A lysine on a helix of the target, a dinitrogenase iron-molybdenum cofactor biosynthesis domain-containing protein from Ruminiclostridium, met the starting nanobody with hydrogen bonds, a salt bridge and nonpolar contacts. All structures and binding effects described here were predicted from modelled interfaces, not measured.

Target sequence: MGQRVAVASSDGVNIDLHFARASSFYIYDINEDGFEYIENRKQRAANKHDEDGFAGTLKLIEDCRSIIVGQIGMGALSFVNKKGFRVFEAPYSVSEVLKKFVEKNILKEG

Starting nanobody: QVQLAESGGGLVQPGGSLRLSCSASGGTSGILLMGWYRQAPGKQRELVASIVKLIGDLTNYADSVKGRFTISRDNVEKRVYLEMNNLKPEDTAVYYCNAWKGLTDYWGQGTQVTVSS

Predicted structure:
């Protein structure tokens, strides 16, 4: 049972972007056996701190069920959760976080 | 360093219930996930249940305990609980509290749960 995940990262190495200002997402498919890199999606960098900006970011990654970011504020968190996405704040190495998500079955539905 | 203290283990008959508790102290800011693992003699340590620090609490359970065990947390106190119902002999194990902070797993000392008639 796999799930698509968007990781807010400027370089694909560290989860270093705040959701509201994220200009780059690295997309992975994750299942119980591991994770696979899919593609890097980019958008215009901006100081987006409103719902129009949040909605634009979600459109970029609308096929993803889960989002992993370096930071996210309460307003954005509430907005994103209301739209049905799972959001994780994990400002660490992309590969280590994804390995841990697989190890702990964090994204398993049930 | 995060310190974890478990309680609530013991001896119970099949079909019985136990409630495990784990409290976290010592630098608990930044804990992403807390959970319970168990290890039976001669077996590898396995995930039982976990709960992620998110609005709405994202939980995960091993297939063998779904519908019988419930994990919950007290965000203010940085505690997690494992409500174990309809216990079976195969649930016999040392249960370990786990906290994931940064890239480090922290572990409690373990509490013995024995299900025997």
């Amino acid at each position: 049972m796999g799930q698509r995940v968007a990781v807010a990262s400027s370089d694909g190495v560290n989860i270093d972007l705040h959701f509201a200002r994220a200009s780059s997402f690295y997309i992975y498919d994750i299942n119980e056996d591991g994770f696979e890199y899919i593609e890097n999606r980019k958008q215009r960098a901006a100081n987006k701190h409103d719902e129009d900006g949040f909605a634009g970011t979600l459109k970029l990654i609308e096929d993803c069920r889960s989002i992993i970011v370096g930071q996210i504020g309460m307003g954005a968190l509430s907005f994103v959760n209301k739209k049905g996405f799972r959001v994780f704040e994990a400002p660490y190495s992309v590969s280590e976080v994804l390995k841990k998500f697989v190890e702990k079955n964090i994204l398993k539905e049930g | 360093q995060v310190q974890l203290a478990e309680s609530g283990g013991g001896l119970v008959q099949p079909g019985g219930s136990l409630r495990l508790s784990c409290s976290a102290s010592g630098g608990t800011s930044g804990i992403l996930l807390m959970g319970w693992y168990r290890q039976a003699p001669g077996k590898q340590r396995e995930l039982v249940a976990s709960i992620v620090k998110l609005i709405g609490d994202l939980t995960n359970y091993a297939d063998s305990v779904k519908g019988r065990f419930t994990i919950s947390r007290d965000n203010v106190e940085k505690r997690v609980y494992l409500e174990m119902n309809n216990l079976k002999p195969e649930d016999t194990a040392v249960y370990y509290c786990n906290a994931w902070k940064g890239l480090t797993d922290y572990w409690g000392q373990g509490t013995q749960v024995t299900v025997s008639s």

Numbering is sequential along each chain, with no antibody scheme. Each step was compared with its parent, the best design up to that point.

## Step 1: Positions 33, 50 and 98

Leu33→Lys in CDR1, Ser50→Glu in CDR2 and Asn98→Ile in CDR3 together weakened predicted binding. In the parent, all three positions touched target Lys104, Asn98 through a hydrogen bond. The variant could not be placed reliably, so charge repulsion and loss of that bond were only possible explanations. The starting design remained the parent.

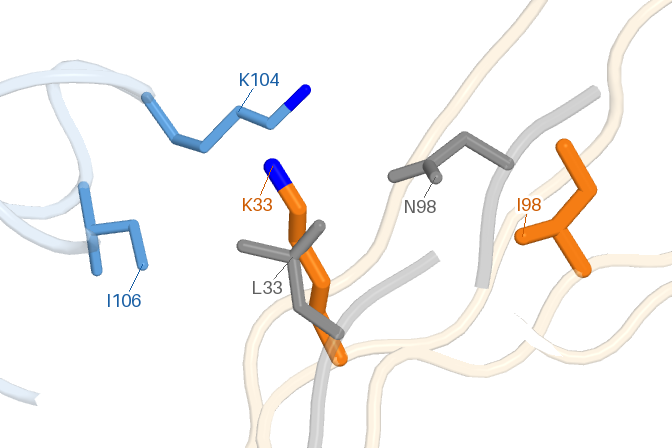
Leu33→Lys and Asn98→Ile near target Lys104 and Ile106, with old side chains gray, new ones orange and target residues blue. Only one of the repeated predictions is pictured each time, with dashes for its possible hydrogen bonds; the text counts only contacts that most of the models share.

## Step 2: Positions 54 and 55

With Leu54→Ala and Ile55→Asn in CDR2, predicted binding was far stronger, and the variant became the parent. Ala54 kept the leucine's contact with target Phe88 but gave up Val87. Where Ile55 had rested against target Leu77, Asn55 hydrogen-bonded to Asn81 and the backbone of Phe85 and Val87, while its own backbone bonded to that of Val87.

An amide can both donate and accept hydrogen bonds, which probably suited this exposed strand edge. The two mutations were not separated, however, and shared the credit.

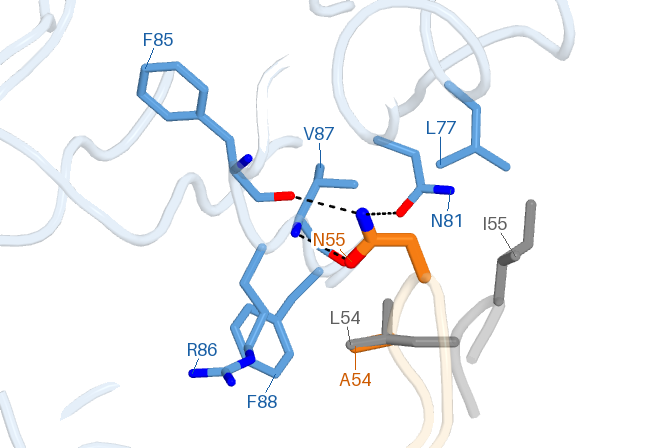
Ile55→Asn and Leu54→Ala with target Leu77, Asn81 and Phe85 through Phe88.

## Step 3: Position 54

Ala54→Phe made predicted binding far weaker, so alanine stayed. The ring reached beyond target Phe88 to Ile72, Leu77, Val87 and Glu89, but binder Asn55 lost contact with target Arg86, and binder Ser50 lost a hydrogen bond to the Lys104 backbone. Despite its wider reach, the bulky residue may have unsettled the loop's fit.

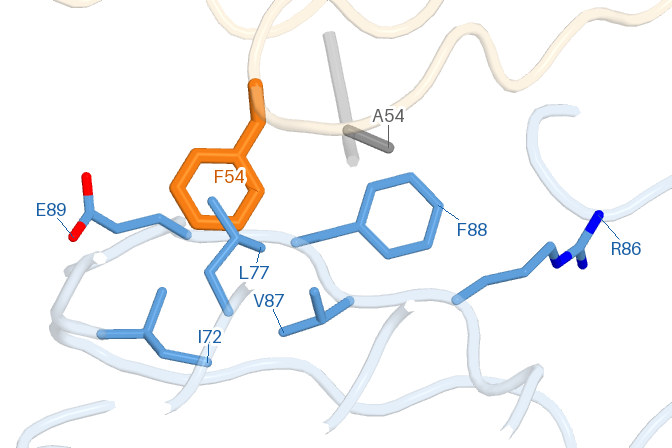
Ala54→Phe among target Ile72, Leu77 and Arg86 through Glu89.

## Step 4: Position 33

Leu33→Phe in CDR1 gave much stronger predicted binding and was carried forward. Like leucine, the ring lay against target Lys104 and Ile106, though it no longer met Lys100. Elsewhere, binder Trp100 gained contact with target Phe101, and hydrogen bonds formed from the binder's Tyr61 backbone to Lys108 and from its Lys66 to the Gly110 backbone, while the Ser50 bond disappeared. A flat ring may have covered the lysine's hydrocarbon stem and the isoleucine more snugly.

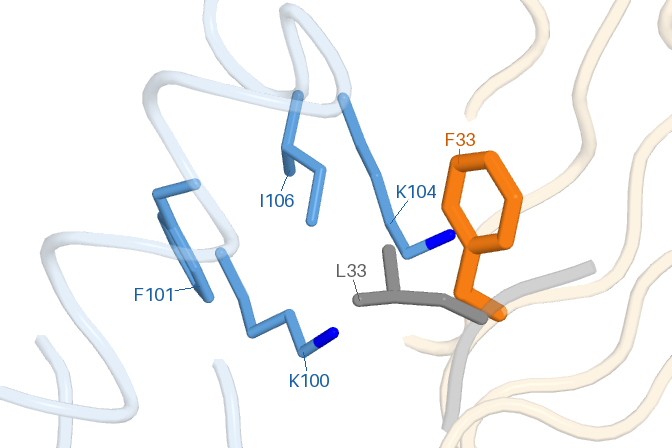
Leu33→Phe with target Lys100, Phe101, Lys104 and Ile106.

## Step 5: Positions 102 and 103

Gly102→Leu and Leu103→Trp in CDR3 sharply weakened predicted binding, and neither was kept. Leu102 leaned on target Tyr92, which glycine had only grazed, and Trp103 added Ser93 to the existing contacts with Tyr92 and Glu96. In the framework, Leu47 lost target Lys104 and Tyr61 lost its bond to Lys108, suggesting that the enlarged loop shifted the binder.

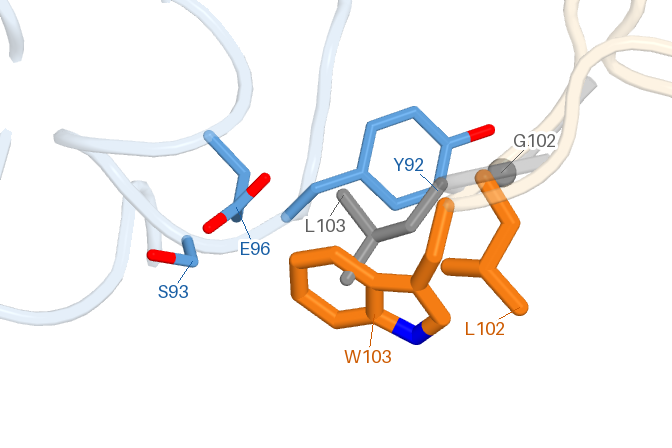
Leu103→Trp and Gly102→Leu beside target Tyr92, Ser93 and Glu96.

## Step 6: Positions 33 and 55

Phe33→Leu with Asn55→Gly left predicted binding far weaker than the parent's. The first mutation undid step 4, and the contacts gained there went with it. Gly55 merely brushed target Asn81 and Val87, making none of asparagine's hydrogen bonds. Both changes plausibly contributed.

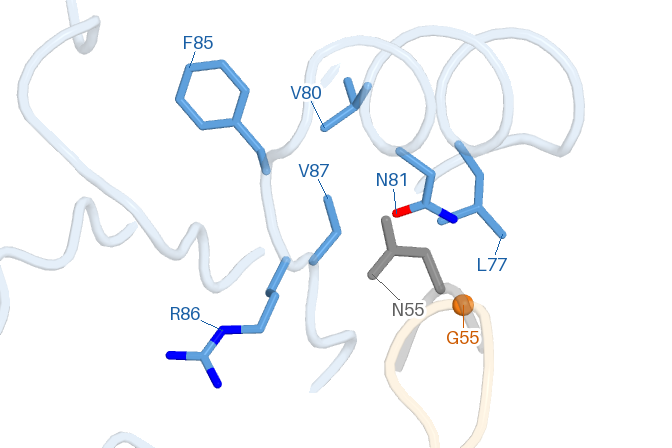
Asn55→Gly near target Leu77, Asn81, Phe85 and Val87.

## Step 7: Position 103

On its own, Leu103→Trp weakened predicted binding and was dropped. The indole kept target Glu96 but traded Tyr92 for Ser93. Leucine probably fitted better at the start of this helix, although losing Tyr92 was not a general explanation, since tryptophan had retained it in step 5.

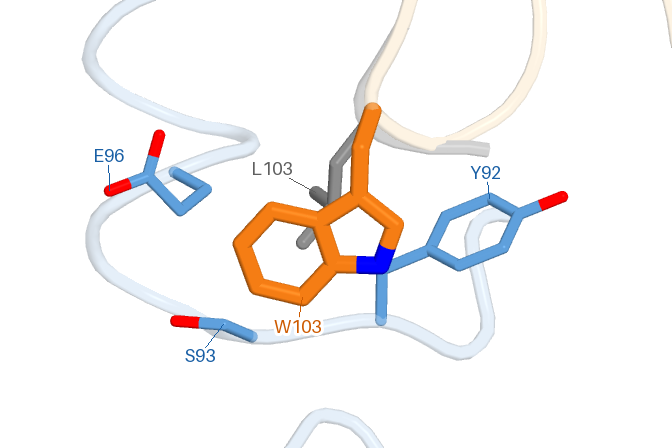
Leu103→Trp with target Tyr92, Ser93 and Glu96.

## Step 8: Positions 32, 53 and 55

Combining Leu32→Val, Lys53→Tyr and Asn55→Ile produced far weaker predicted binding, and the parent stood. Position 32 still touched the target only lightly, and Tyr53 lacked the lysine's faint contact with target Phe88. Ile55 met only Leu77, without hydrogen bonds to the strand edge or Asn81. That loss seemed the likeliest cause, though it was not isolated.

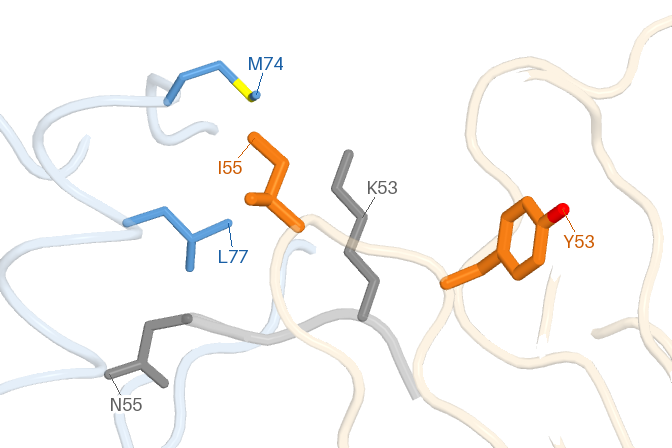
Asn55→Ile and Lys53→Tyr near target Met74 and Leu77, with the old binder laid onto the new pose.

## Step 9: Position 55

Asn55→Tyr alone made predicted binding much weaker, and asparagine was retained. Tyrosine lay against target Leu77 and Asn81, but the hydrogen bonds to Asn81, Phe85 and Val87 vanished. This single mutation supported the inference that the site preferred a short amide able to approach the target backbone closely.

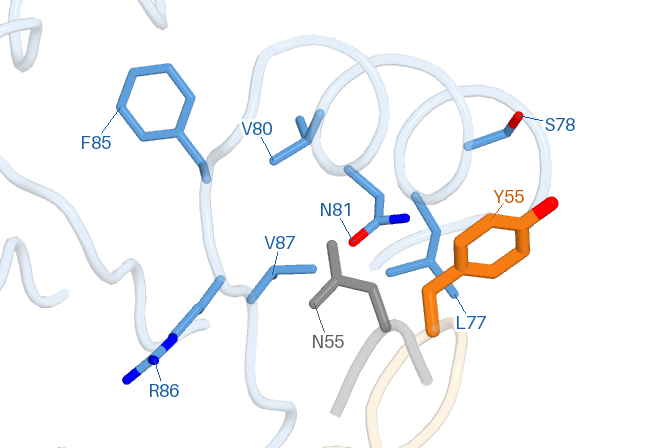
Asn55→Tyr among target Leu77, Asn81, Phe85 and Val87.

## Step 10: Position 32

After Leu32→Asn in CDR1, predicted binding was weaker, so leucine stayed. It had skimmed target Glu89, Ala90 and Phe101, whereas asparagine skimmed Glu89 and Tyr92. Such light contacts explained little, although a nonpolar residue may have better suited the surroundings of Phe101.

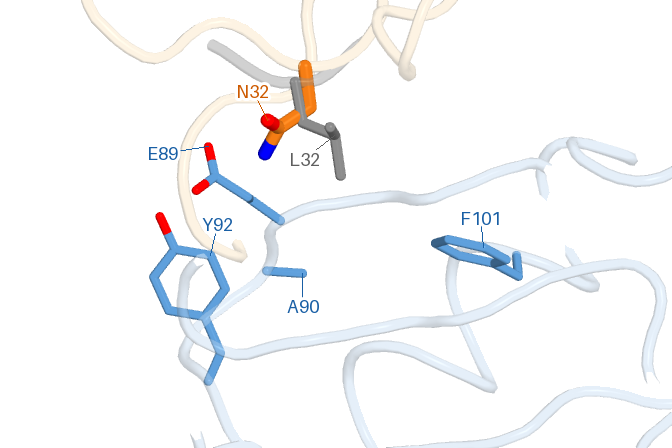
Leu32→Asn near target Glu89, Ala90, Tyr92 and Phe101.

## Step 11: Positions 33, 52 and 58

Phe33→Trp in CDR1, with Val52→Leu and Leu58→Trp in CDR2, greatly weakened predicted binding and was discarded. Positions 33 and 52 kept their partners, but Trp58 lost target Phe88 and held only Arg86. Framework Tyr37 also lost its hydrogen bond to target Lys104. Together, the enlargements may have propped the surfaces apart.

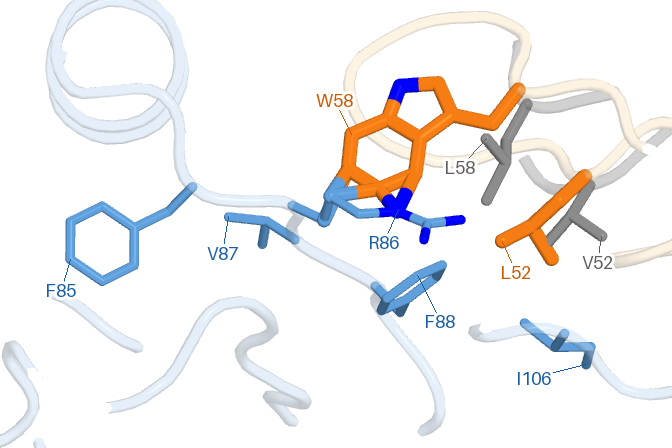
Leu58→Trp and Val52→Leu with target Arg86, Phe88 and Ile106.

## Step 12: Position 102

Gly102→Leu by itself gave weaker predicted binding than the parent. A glancing contact with target Tyr92 became a firm one, and nothing was lost elsewhere, so the contacts did not explain the result.

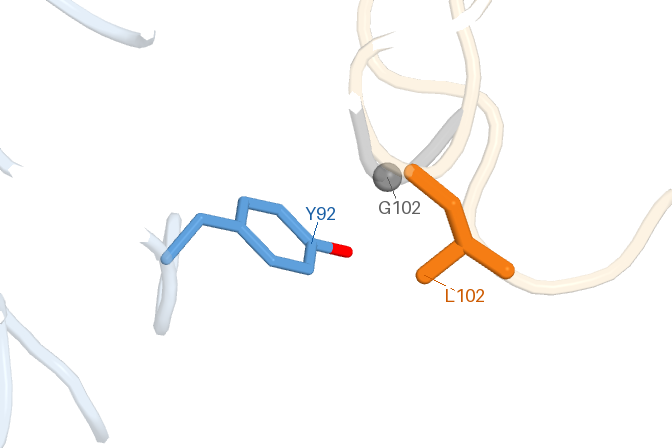
Gly102→Leu beside target Tyr92.

## Step 13: Position 58

Leu58→Ile left predicted binding about the same and was not adopted. Both isomers rested on target Arg86 and Phe88, which suggested tolerance for different branching at equal size. The framework contacts of Leu47 and Tyr61 disappeared without evident cost, so their loss probably did not account for step 5 either.

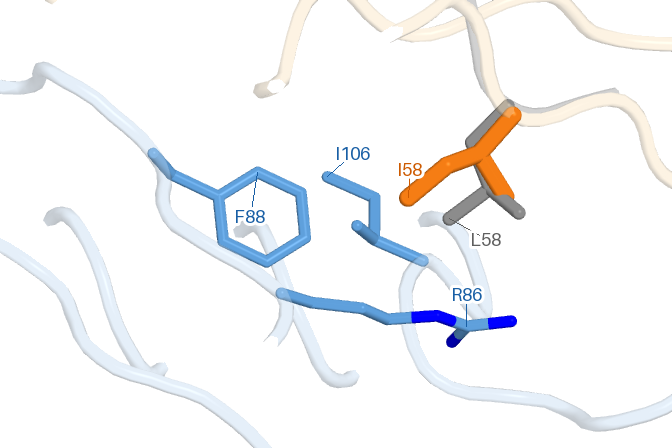
Leu58→Ile with target Arg86, Phe88 and Ile106.

## Step 14: Positions 30 and 102

Gly30→Ser in CDR1 and Gly102→Met made no appreciable difference to predicted binding, and the parent was kept. Position 30 had no stable contact before or after, while methionine settled against target Tyr92. Glycine thus seemed replaceable at 102, though covering Tyr92 again brought no evident benefit.

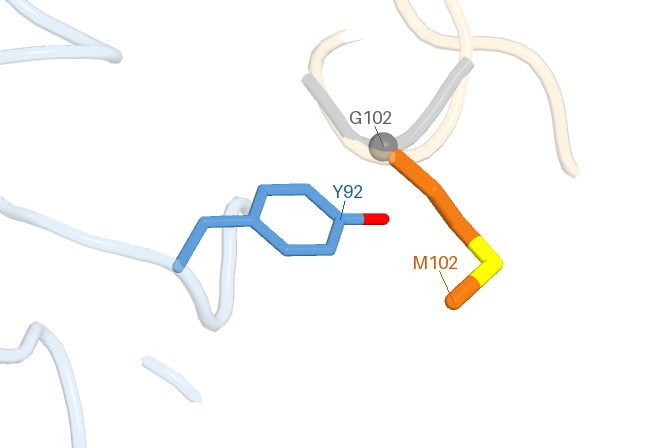
Gly102→Met beside target Tyr92.

## Step 15: Positions 102 and 105

With Gly102→Tyr and Asp105→His in CDR3, predicted binding became far weaker, and both were rejected. Binder Asp105 had formed salt bridges with target Lys100 and Lys104, despite the nearby negative charge of Glu103. A largely neutral histidine would be a poor substitute, but the variant yielded no dependable structure, and tyrosine could also have contributed.

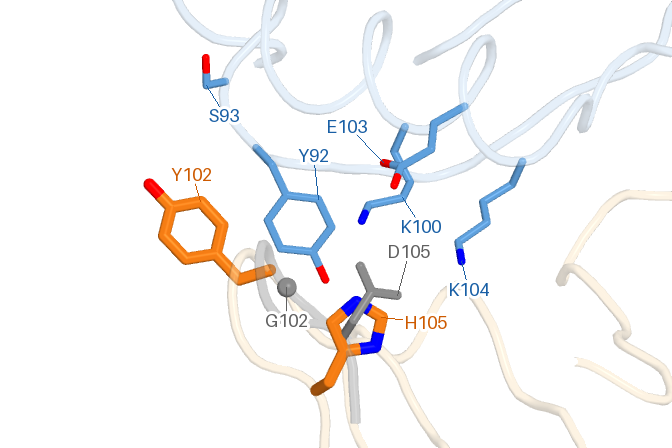
Asp105→His and Gly102→Tyr near target Tyr92, Lys100, Glu103 and Lys104.

## Step 16: Positions 30, 31 and 56

Gly30→Lys and Ile31→Ser in CDR1, with Gly56→Arg in CDR2, strengthened predicted binding, and all three entered the parent. Only Arg56 engaged the target steadily, forming a hydrogen bond to Asn81 where glycine had made no lasting contact. Binder Leu32 also closed onto target Phe101, and Leu103 gained Val97 and a backbone hydrogen bond to Lys100. Some framework contacts were lost, including the salt bridge from Asp63 to target Lys108. Arginine may have extended the polar network around Asn55, but its share of the gain was not isolated.

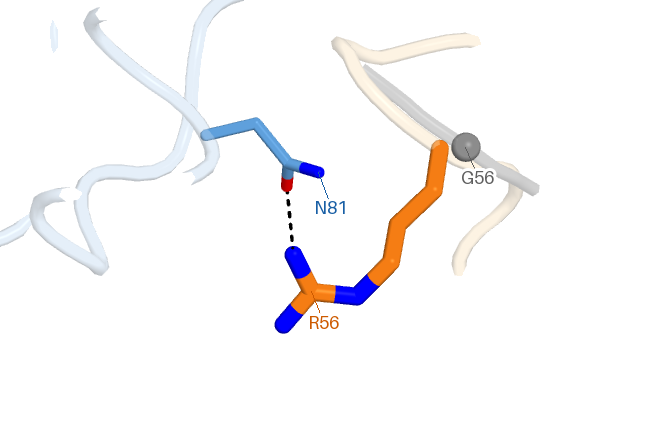
Gly56→Arg with target Asn81.

## Step 17: Position 29

Ser29→Phe in CDR1 left predicted binding essentially unchanged and was not kept. Neither side chain stayed in contact with the target, so the ring apparently had nothing to engage.

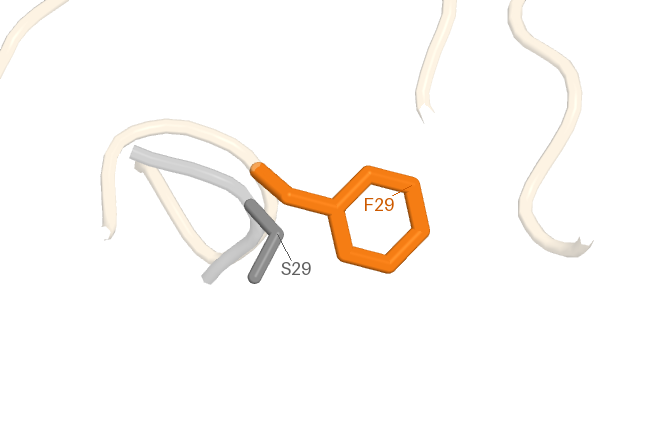
Ser29→Phe, with no target residue close enough to be drawn.

## The resulting design

The best design came from step 16, with far stronger predicted binding than the start. It carried Gly30→Lys, Ile31→Ser, Leu33→Phe, Leu54→Ala, Ile55→Asn and Gly56→Arg.

Final nanobody: QVQLAESGGGLVQPGGSLRLSCSASGGTSKSLFMGWYRQAPGKQRELVASIVKANRDLTNYADSVKGRFTISRDNVEKRVYLEMNNLKPEDTAVYYCNAWKGLTDYWGQGTQVTVSS

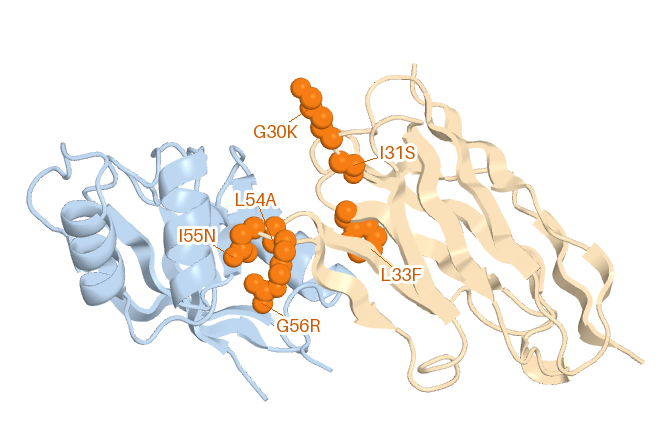
The final complex, with the target pale blue, the binder pale orange and side chains that differ from the start as orange spheres.

Along the target's strand, the predictions favored a small residue at binder position 54 and asparagine at 55, bonding to Asn81 and the backbone of Phe85 and Val87, possibly helped by arginine at 56. Moderate aliphatic side chains at 52 and 58 covered target Phe88.

Around target Lys104, they favored phenylalanine at binder position 33, alongside the retained Trp100, hydrogen bonds from Tyr37 and Asn98, and the acidic Asp105, which also paired with target Lys100. Leucine was the preferred residue among those tried at binder positions 32 and 103.

The predictions argued against replacing Asn55, placing large aromatics at 54 or 103 or leucine at 102, and enlarging 33, 52 and 58 together. Combinations that removed polar partners of target Lys104 also fared poorly.